Designing a minibinder against ribosomal RNA small subunit methyltransferase A

The target was ribosomal RNA small subunit methyltransferase A from Desulfurella, possibly a single domain of it.

Target sequence: MQAKKSLGQHFLHDKSVIWRIVSLIDEPCLVLEIGPGGGALTEGLLEKSFSVDAVEFDKDMVEYLKEKFKDSGRLNIIEADATTYRLDKSYCVMGNLPYNVSKKIIVNMINQKNFVKKMILMVQKEVADTIIAQPKTKEYSKFSIFVQIFCKVRRVFDVQASAFKPPPKVISSVVELVPYEVSLFNEPPESDFFDFLKKFFAQPNKTIRNNLKGYITVQYLNENLILNTRPRQVGIQEIYKFYKYLKERKWV

Starting binder sequence: SDPDDANLSPAQRVAKRAMQMQAAGADDAALARLMAGLTPAERKELDFLLVINLIIDEENYANSGNFSEEEVEDARRGITQYRRMLRILRQ

Structure prediction before any mutation:
Amino acid sequence: MQAKKSLGQHFLHDKSVIWRIVSLIDEPCLVLEIGPGGGALTEGLLEKSFSVDAVEFDKDMVEYLKEKFKDSGRLNIIEADATTYRLDKSYCVMGNLPYNVSKKIIVNMINQKNFVKKMILMVQKEVADTIIAQPKTKEYSKFSIFVQIFCKVRRVFDVQASAFKPPPKVISSVVELVPYEVSLFNEPPESDFFDFLKKFFAQPNKTIRNNLKGYITVQYLNENLILNTRPRQVGIQEIYKFYKYLKERKWV
Amino acid sequence: SDPDDANLSPAQRVAKRAMQMQAAGADDAALARLMAGLTPAERKELDFLLVINLIIDEENYANSGNFSEEEVEDARRGITQYRRMLRILRQ
């Protein structure tokens, strides 16, 4: 199977990397594989005796995978868009995610987290850096906050370019996301909080006071010390407490 | 309807259809009619989906130095489309 340059395809071929990734599922689990591509992770999963539902957007890859694995009774290949695919079974999610839609796929899985035991995802290093980012780092962003509200996150390891054919220009990382039962807050946040977060981070290099100037009273703006800091400096729990304080007073 | 749509929630179907309709040049009234069929709970789900997708596209666009020109343009297009949908939904 030849990699499509227009799709940015880089086929994982390093067997030790493949085995390391698939071994991160260390209990019986139905696997949802996202973007199986050439089937490297698929093959490893089947060798470990997992049953696999594989979601693939590229019709040519779907046909390739059906032929390659035609004799497997434990693989179900589904032509679908992973950014909107609806889960109806409990899964361990695994995938080498395409760069252009990786964040949207992660959001779709998080939105259905009641069907997700955990996720083992290979993504570009920059995406991994954002997922795991802590306050006071440049990578800490609204997406960081969204993911970390709903999942415990960790970087497991970086993947060398030599593990792919052809080698990519950007390093990949394997991350683990384990959904909380409810959330980091022990209650479900509403879209109002994420809309607030957009305002809070509107100009991340400006103070929070500057970003919220049109949305809360001037007197409060002058009296709260959090307003003198920048959005990237404030931890998730503190942002949420601040949001709740403002909402209780109907200032947001 | 489309077999892919069988697995989508009503909010997801509306989001997908609205993106397609915008690509085809639909006016605000057509988009509003599409959204009018949603229950209050479905409208809240749609609002959440639009806000989160907008956050992603805005961050990708702002950090475009690590993306191809096509990916940057996709993010820019998404920003425009999701903002329009949110404005209509929240009317």
């Amino acid at each position: 199977m030849q990699a499509k340059k227009s799709l940015g395809q880089h086929f994982l071929h390093d067997k030790s990397v493949i085995w390391r990734i698939v071994s991160l599922i260390d209990e019986p689990c139905l696997v949802l594989e996202i973007g199986p591509g050439g089937g490297a992770l698929t093959e490893g999963l089947l060798e470990k005796s997992f049953s696999v539902d594989a979601v693939e957007f590229d019709k040519d890859m779907v046909e390739y995978l059906k032929e390659k694995f035609k004799d497997s009774g434990r693989l179900n290949i589904i032509e679908a868009d992973a950014t909107t695919y609806r889960l109806d079974k409990s899964y361990c999610v695994m995938g080498n995610l395409p760069y252009n839609v990786s964040k949207k796929i992660i959001v779709n899985m998080i939105n259905q987290k009641n069907f997700v035991k955990k996720m083992i995802l290979m993504v570009q290093k920059e995406v991994a850096d954002t997922i795991i980012a802590q306050p006071k780092t440049k990578e800490y962003s609204k997406f960081s906050i969204f993911v970390q509200i709903f999942c415990k996150v960790r970087r497991v390891f970086d993947v060398q370019a030599s593990a792919f054919k052809p080698p990519p220009k950007v390093i990949s990382s394997v991350v683990e996301l384990v959904p909380y039962e409810v959330s980091l807050f022990n209650e479900p946040p509403e879209s109002d909080f994420f809309d607030f977060l957009k305002k809070f981070f509107a100009q991340p290099n400006k103070t929070i006071r500057n970003n919220l100037k049109g949305y809360i009273t001037v007197q409060y703006l002058n009296e709260n010390l959090i307003l003198n800091t920048r959005p990237r400096q404030v931890g998730i729990q503190e942002i949420y407490k601040f949001y709740k304080y403002l909402k209780e007073r109907k200032w947001v | 309807s489309d077999p892919d749509d069988a697995n989508l929630s009503p909010a997801q179907r509306v989001a997908k259809r609205a993106m397609q309709m915008q690509a085809a040049g639909a006016d605000d009234a057509a988009l509003a009619r599409l959204m009018a069929g949603l229950t209050p709970a479905e409208r809240k789900e749609l609002d959440f989906l639009l806000v989160i997708n907008l956050i992603i596209d805005e961050e990708n666009y702002a950090n475009s130095g690590n993306f191809s020109e096509e990916e940057v343009e996709d993010a820019r297009r998404g920003i425009t489309q999701y903002r329009r949908m949110l404005r209509i939904l929240r009317q």

All structures and outcomes here were computed, so every statement about binding reflects a predicted interface and not a measurement.

Step 1. With S9T, F48W and N53D, the binder was expected to be much weaker. Its F48 had rested against target F146, S191 and F194, while S9 and N53 had only grazed target R86 and K104. The variant could not be placed reliably on the target. Tryptophan may have been too bulky for that aromatic patch, but no swap was tested alone.

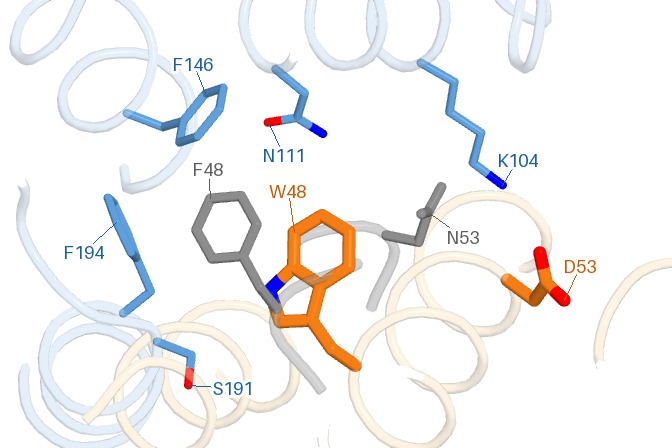
F48W and N53D overlaid on the earlier pose near target K104, F146 and F194, with old side chains gray, new ones orange and target residues blue. Dashes in these pictures mark polar contacts in a single prediction; some don't hold up in repeat predictions, and the text doesn't count them.

Step 2. N60D and N66M had a positive predicted effect. At binder position 60, a hydrogen bond to target K103 became a salt bridge, as suits an acid beside a lysine. M66 still lay against target E126 but lacked the asparagine's hydrogen bond, and the salt bridge to target K142 passed from binder E58 to E59. The new charge pair was a plausible source of the gain, and both swaps entered the parent sequence.

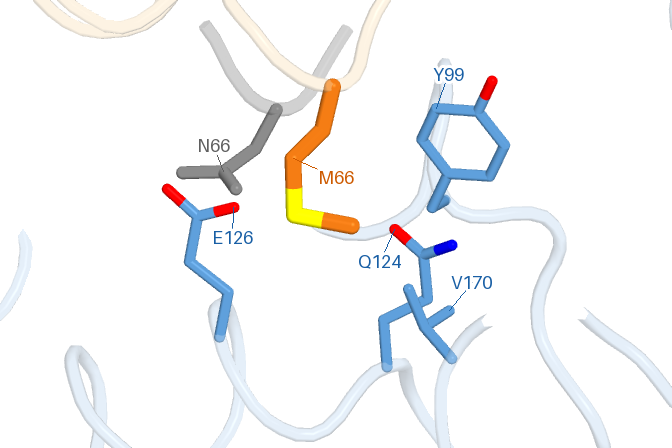
N66M with target Y99, Q124, E126 and V170.

Step 3. The predicted effect of F48Y, N53D and A75L was strongly negative. Tyrosine added a hydroxyl to the binder ring that had met target F146 and F194, while A75 had made no lasting target contact. No dependable pose emerged to show which swap mattered.

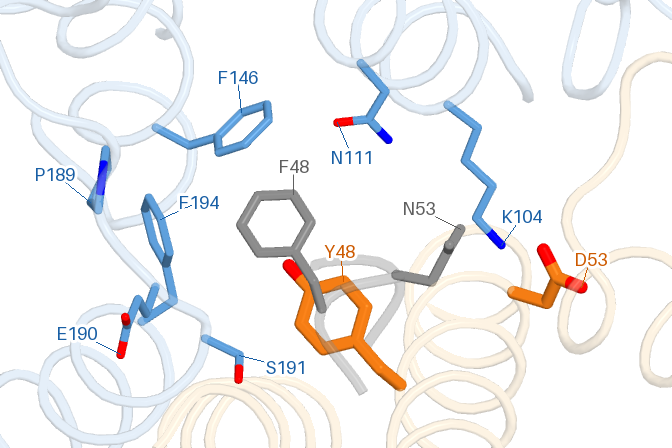
F48Y and N53D overlaid on the earlier pose near target K104, F146 and F194.

Step 4. Pairing F48Y with V51I also gave a far weaker predicted binder. Both original side chains, about a turn apart on the binder's third helix, had touched target F194. Enlarging them together might have crowded it, but the pose was too uncertain to tell.

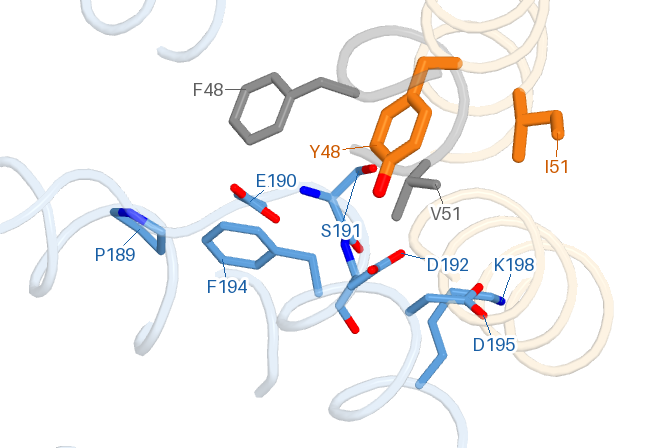
F48Y and V51I overlaid on the earlier pose near target S191, F194, D195 and K198.

Step 5. F48Y with N53D was expected to bind much more weakly. This was step 3 without A75L, so the leucine was not needed for that loss. An aspartate near target K104 might seem attractive, yet the complex again had no credible arrangement.

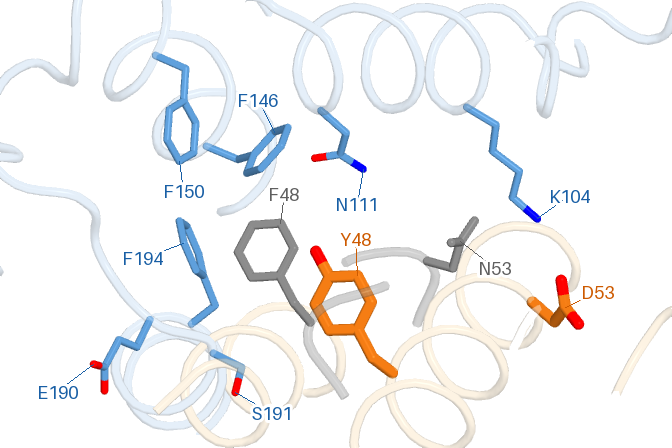
F48Y and N53D overlaid on the earlier pose near target K104, N111 and F194.

Step 6. For P3A with F48Y, the predicted effect was large and negative. Binder P3 lay in the opening loop with no stable target contact. The placement was again unreliable, and the recurring tyrosine looked poorly tolerated in this parent sequence.

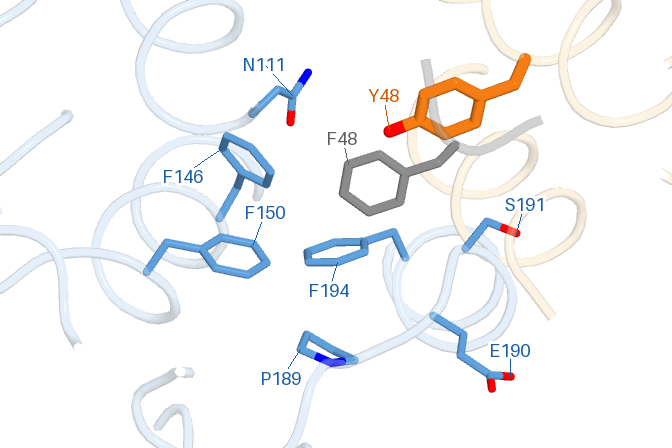
F48Y overlaid on the earlier pose near target N111, F146 and F194.

Step 7. S9T and V51I together made a much weaker predicted binder. Each added only a methyl group, at binder positions beside target R86 and F194 respectively. With no trustworthy pose, contacts could not explain why such modest swaps cost so much.

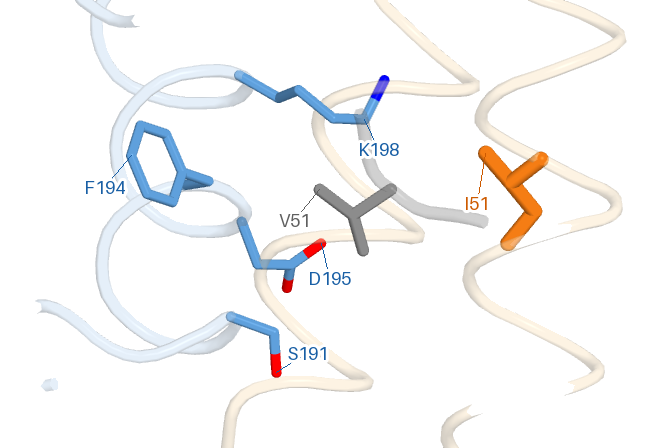
V51I overlaid on the earlier pose near target F194, D195 and K198.

Step 8. Combining S9T with F48Y had a sharply negative predicted effect. The binder's light touch on target R86 and its packing against F146 and F194 gave way to an unresolved pose. The parent sequence remained the one from step 2.

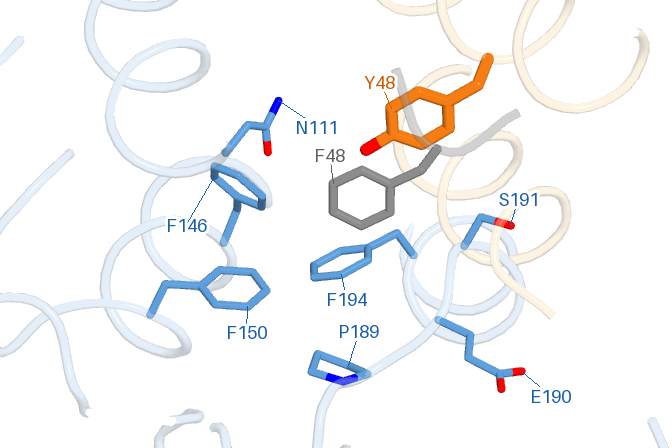
F48Y overlaid on the earlier pose near target F146, S191 and F194.

Step 9. The D4Y, E59A variant was expected to be a far weaker binder. Y4 settled against target F57, E79, A80 and D81, where the aspartate had hardly reached. A59, however, lost the glutamate's hydrogen bonds to target S141 and the backbone of K142 and F143, along with its salt bridge to K142. Binder E58 took over that bridge, and F48 left target F146. New packing at the edge apparently could not replace a polar anchor.

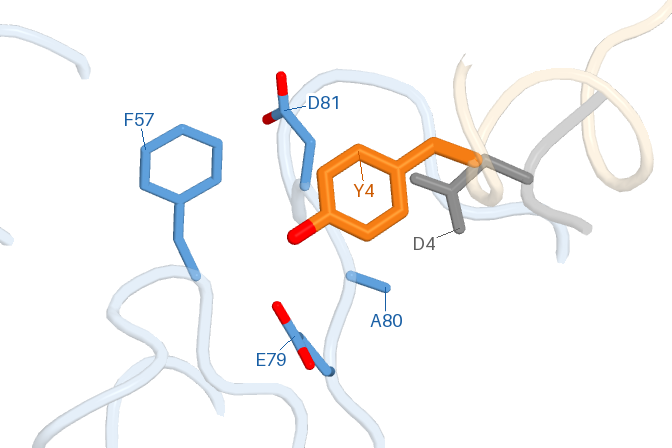
D4Y with target F57, E79, A80 and D81.

Step 10. F48Y, V51I and S64P yielded a stronger predicted binder. Y48 kept target F194 and formed a hydrogen bond to N111, which phenylalanine could not offer. I51 reached beyond F194 to target D195 and K198, and the K142 salt bridge returned to binder E58. Only S64P separated this variant from step 4, so the proline made the difference in this combination despite having no steady target contact. It may have stiffened the binder loop after the third helix. All three swaps were carried forward.

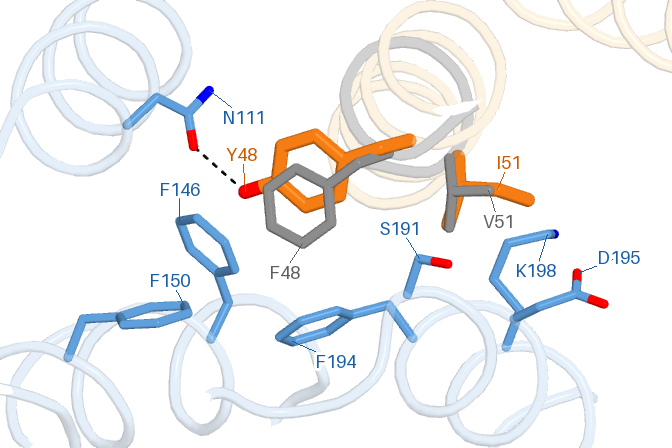
F48Y and V51I with target N111, F194, D195 and K198.

Step 11. N53L with E58S had a strongly negative predicted effect. L53 leaned on target K104, but S58 offered only a hydrogen bond to K142, where glutamate had formed salt bridges with K142 and K198. Binder I51 and I55 also lost touch with K198. The short, neutral serine probably served these lysines poorly, although the leucine may have contributed.

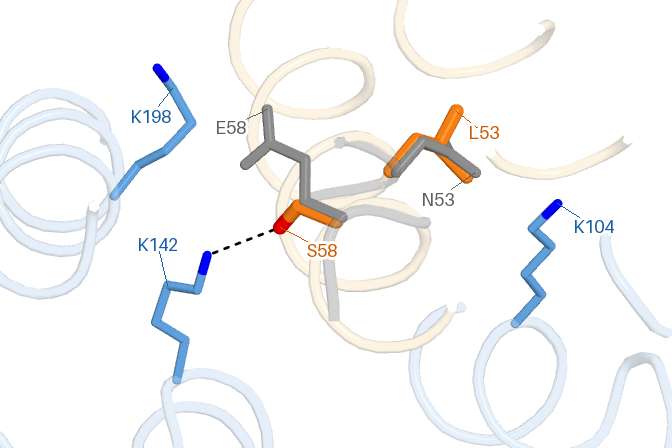
E58S and N53L with target K104, K142 and K198.

Step 12. After N7Y and Y48L, the design was expected to be a weaker binder. Y7 stayed at target R86 and added packing on Y85. L48 touched target S191 and F194 but could not hydrogen bond to N111. New hydrogen bonds from binder Q12 to target N108 and from binder D47 to target S191 did not compensate, suggesting that Y48 was useful in this background.

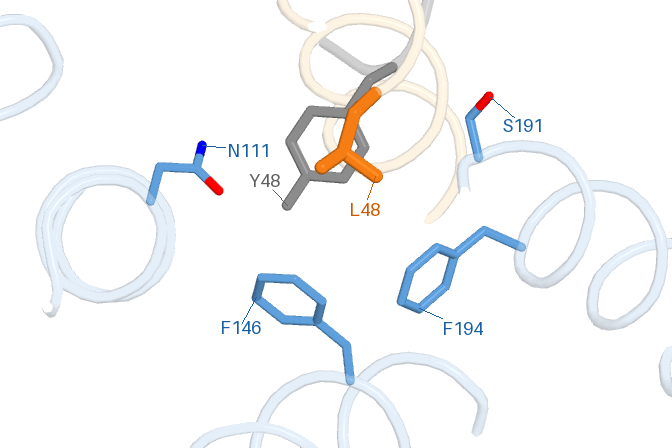
Y48L with target N111, F146, S191 and F194.

Step 13. The predicted effect of I51W and E58Y was heavily negative. Binder I51 had fitted against target F194, D195 and K198, and E58 had paired with K142 and K198. No convincing pose remained, so crowding and loss of charge were both possible causes.

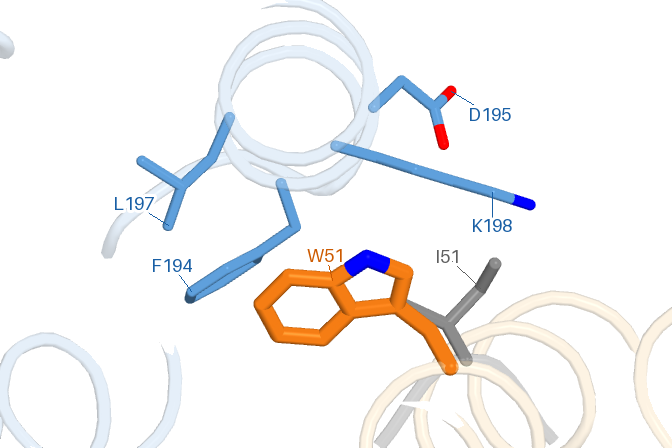
I51W with target F194, D195, L197 and K198.

Step 14. I56L and D57Y produced a weaker predicted binder. L56 touched the same target residues as isoleucine had: K103, K104, V107 and F143. Y57 replaced the salt bridge to K104 with a hydrogen bond and packing, while binder E59 loosened its hold on K142 and F143. The missing charge was a likely cause, though leucine's different branching could also have mattered.

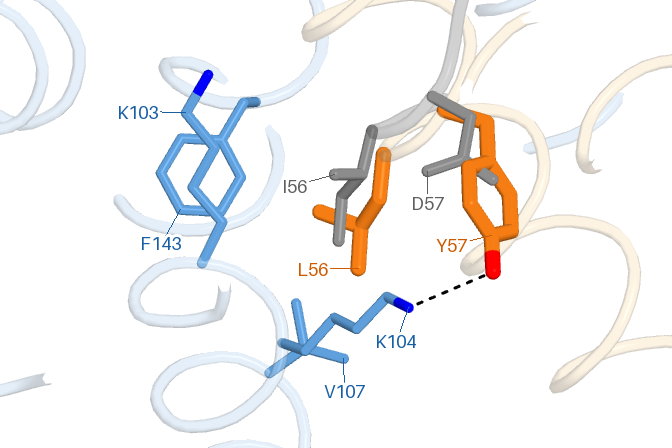
I56L and D57Y with target K103, K104, V107 and F143.

Step 15. With S9T and A75L, the predicted effect was positive. T9 packed against target R86, which serine had only brushed, although binder N7 lost its backbone hydrogen bond there. L75 made no persistent target contact, but binder F67 now met target N100 and binder E71 hydrogen bonded to target Y99, perhaps through a shift of the fourth helix. The K142 salt bridge moved back to binder E59. Both swaps had appeared in weaker predicted binders earlier, so context seemed to matter. Both joined the parent sequence.

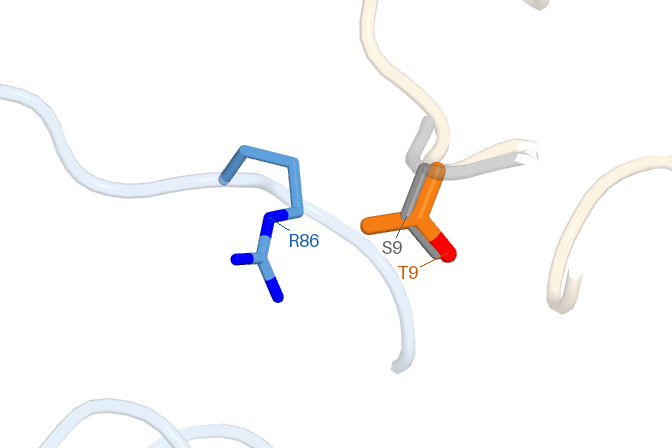
S9T with target R86.

Step 16. K44S, E59Q and E71V were together expected to weaken binding. Q59 kept the hydrogen bond to target S141 but lost all hold on K142. V71 could not hydrogen bond to target Y99, binder F67 left target N100, and S44 gave up a faint contact with target S191. As in step 9, the result was consistent with a need for glutamate at binder position 59.

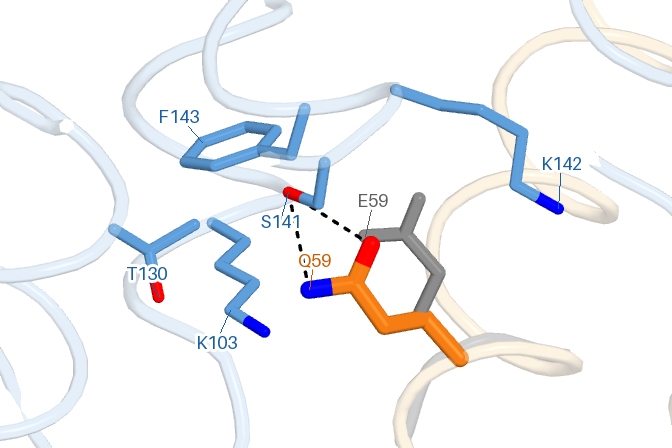
E59Q with target S141, K142 and F143.

Step 17. P3L, Q12H and D57W had a negative predicted effect. Binder position 3 still had no steady target contact, and H12 only skimmed target R86. W57 lay against target K104 without a salt bridge, while binder N53 and E71 lost hydrogen bonds to target K104 and Y99. Together with step 14, this suggested that a ring was a poor substitute for the acid at position 57.

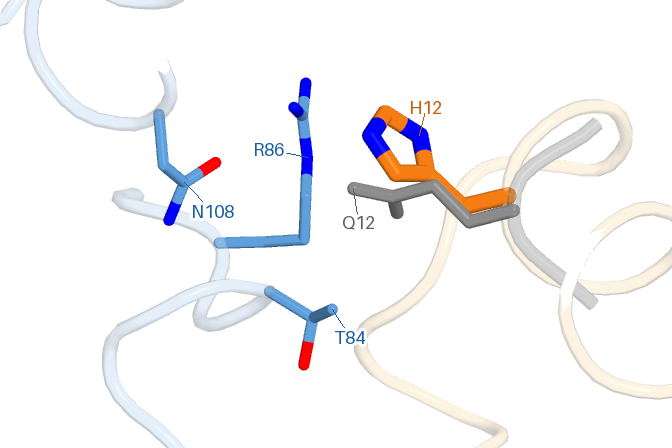
Q12H with target T84, R86 and N108.

The best design was the parent sequence from step 15, carrying S9T, F48Y, V51I, N60D, S64P, N66M and A75L. It had a confidently modelled interface and was expected to be a far stronger binder than the start.

Final binder sequence: SDPDDANLTPAQRVAKRAMQMQAAGADDAALARLMAGLTPAERKELDYLLIINLIIDEEDYANPGMFSEEEVEDLRRGITQYRRMLRILRQ

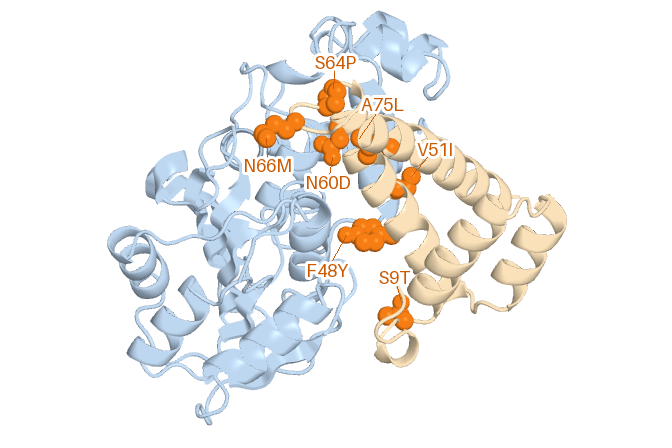
The whole final complex, with the target pale blue, the binder pale orange and side chains that differ from the start as orange spheres.

For this target, the predictions favored a binder helix with a hydrophobic face bordered by acids. Binder Y48, I51 and I52 covered target F194, with I52 also meeting F146 and V107, I56 meeting V107, and the Y48 hydroxyl reaching N111. Binder L54 and I55 lay against target K198. Among the acids, binder D57 paired with target K104, E58 with K198, E59 with K142 and S141, and D60 with K103.

At the edges, binder N7, L8 and T9 rested on target T84 and R86, and binder R90 paired with target D195. Binder M66 ended up against target K169 and V170, while binder F67 and E71 met target N100 and Y99. Proline at binder position 64 was favored alongside Y48 and I51, even without touching the target.

The predictions disfavored variants that removed the charge at binder positions 57, 58 or 59, placed tryptophan at 48 or 51, or replaced N53. Since those swaps always came with others, they were warnings and not isolated effects.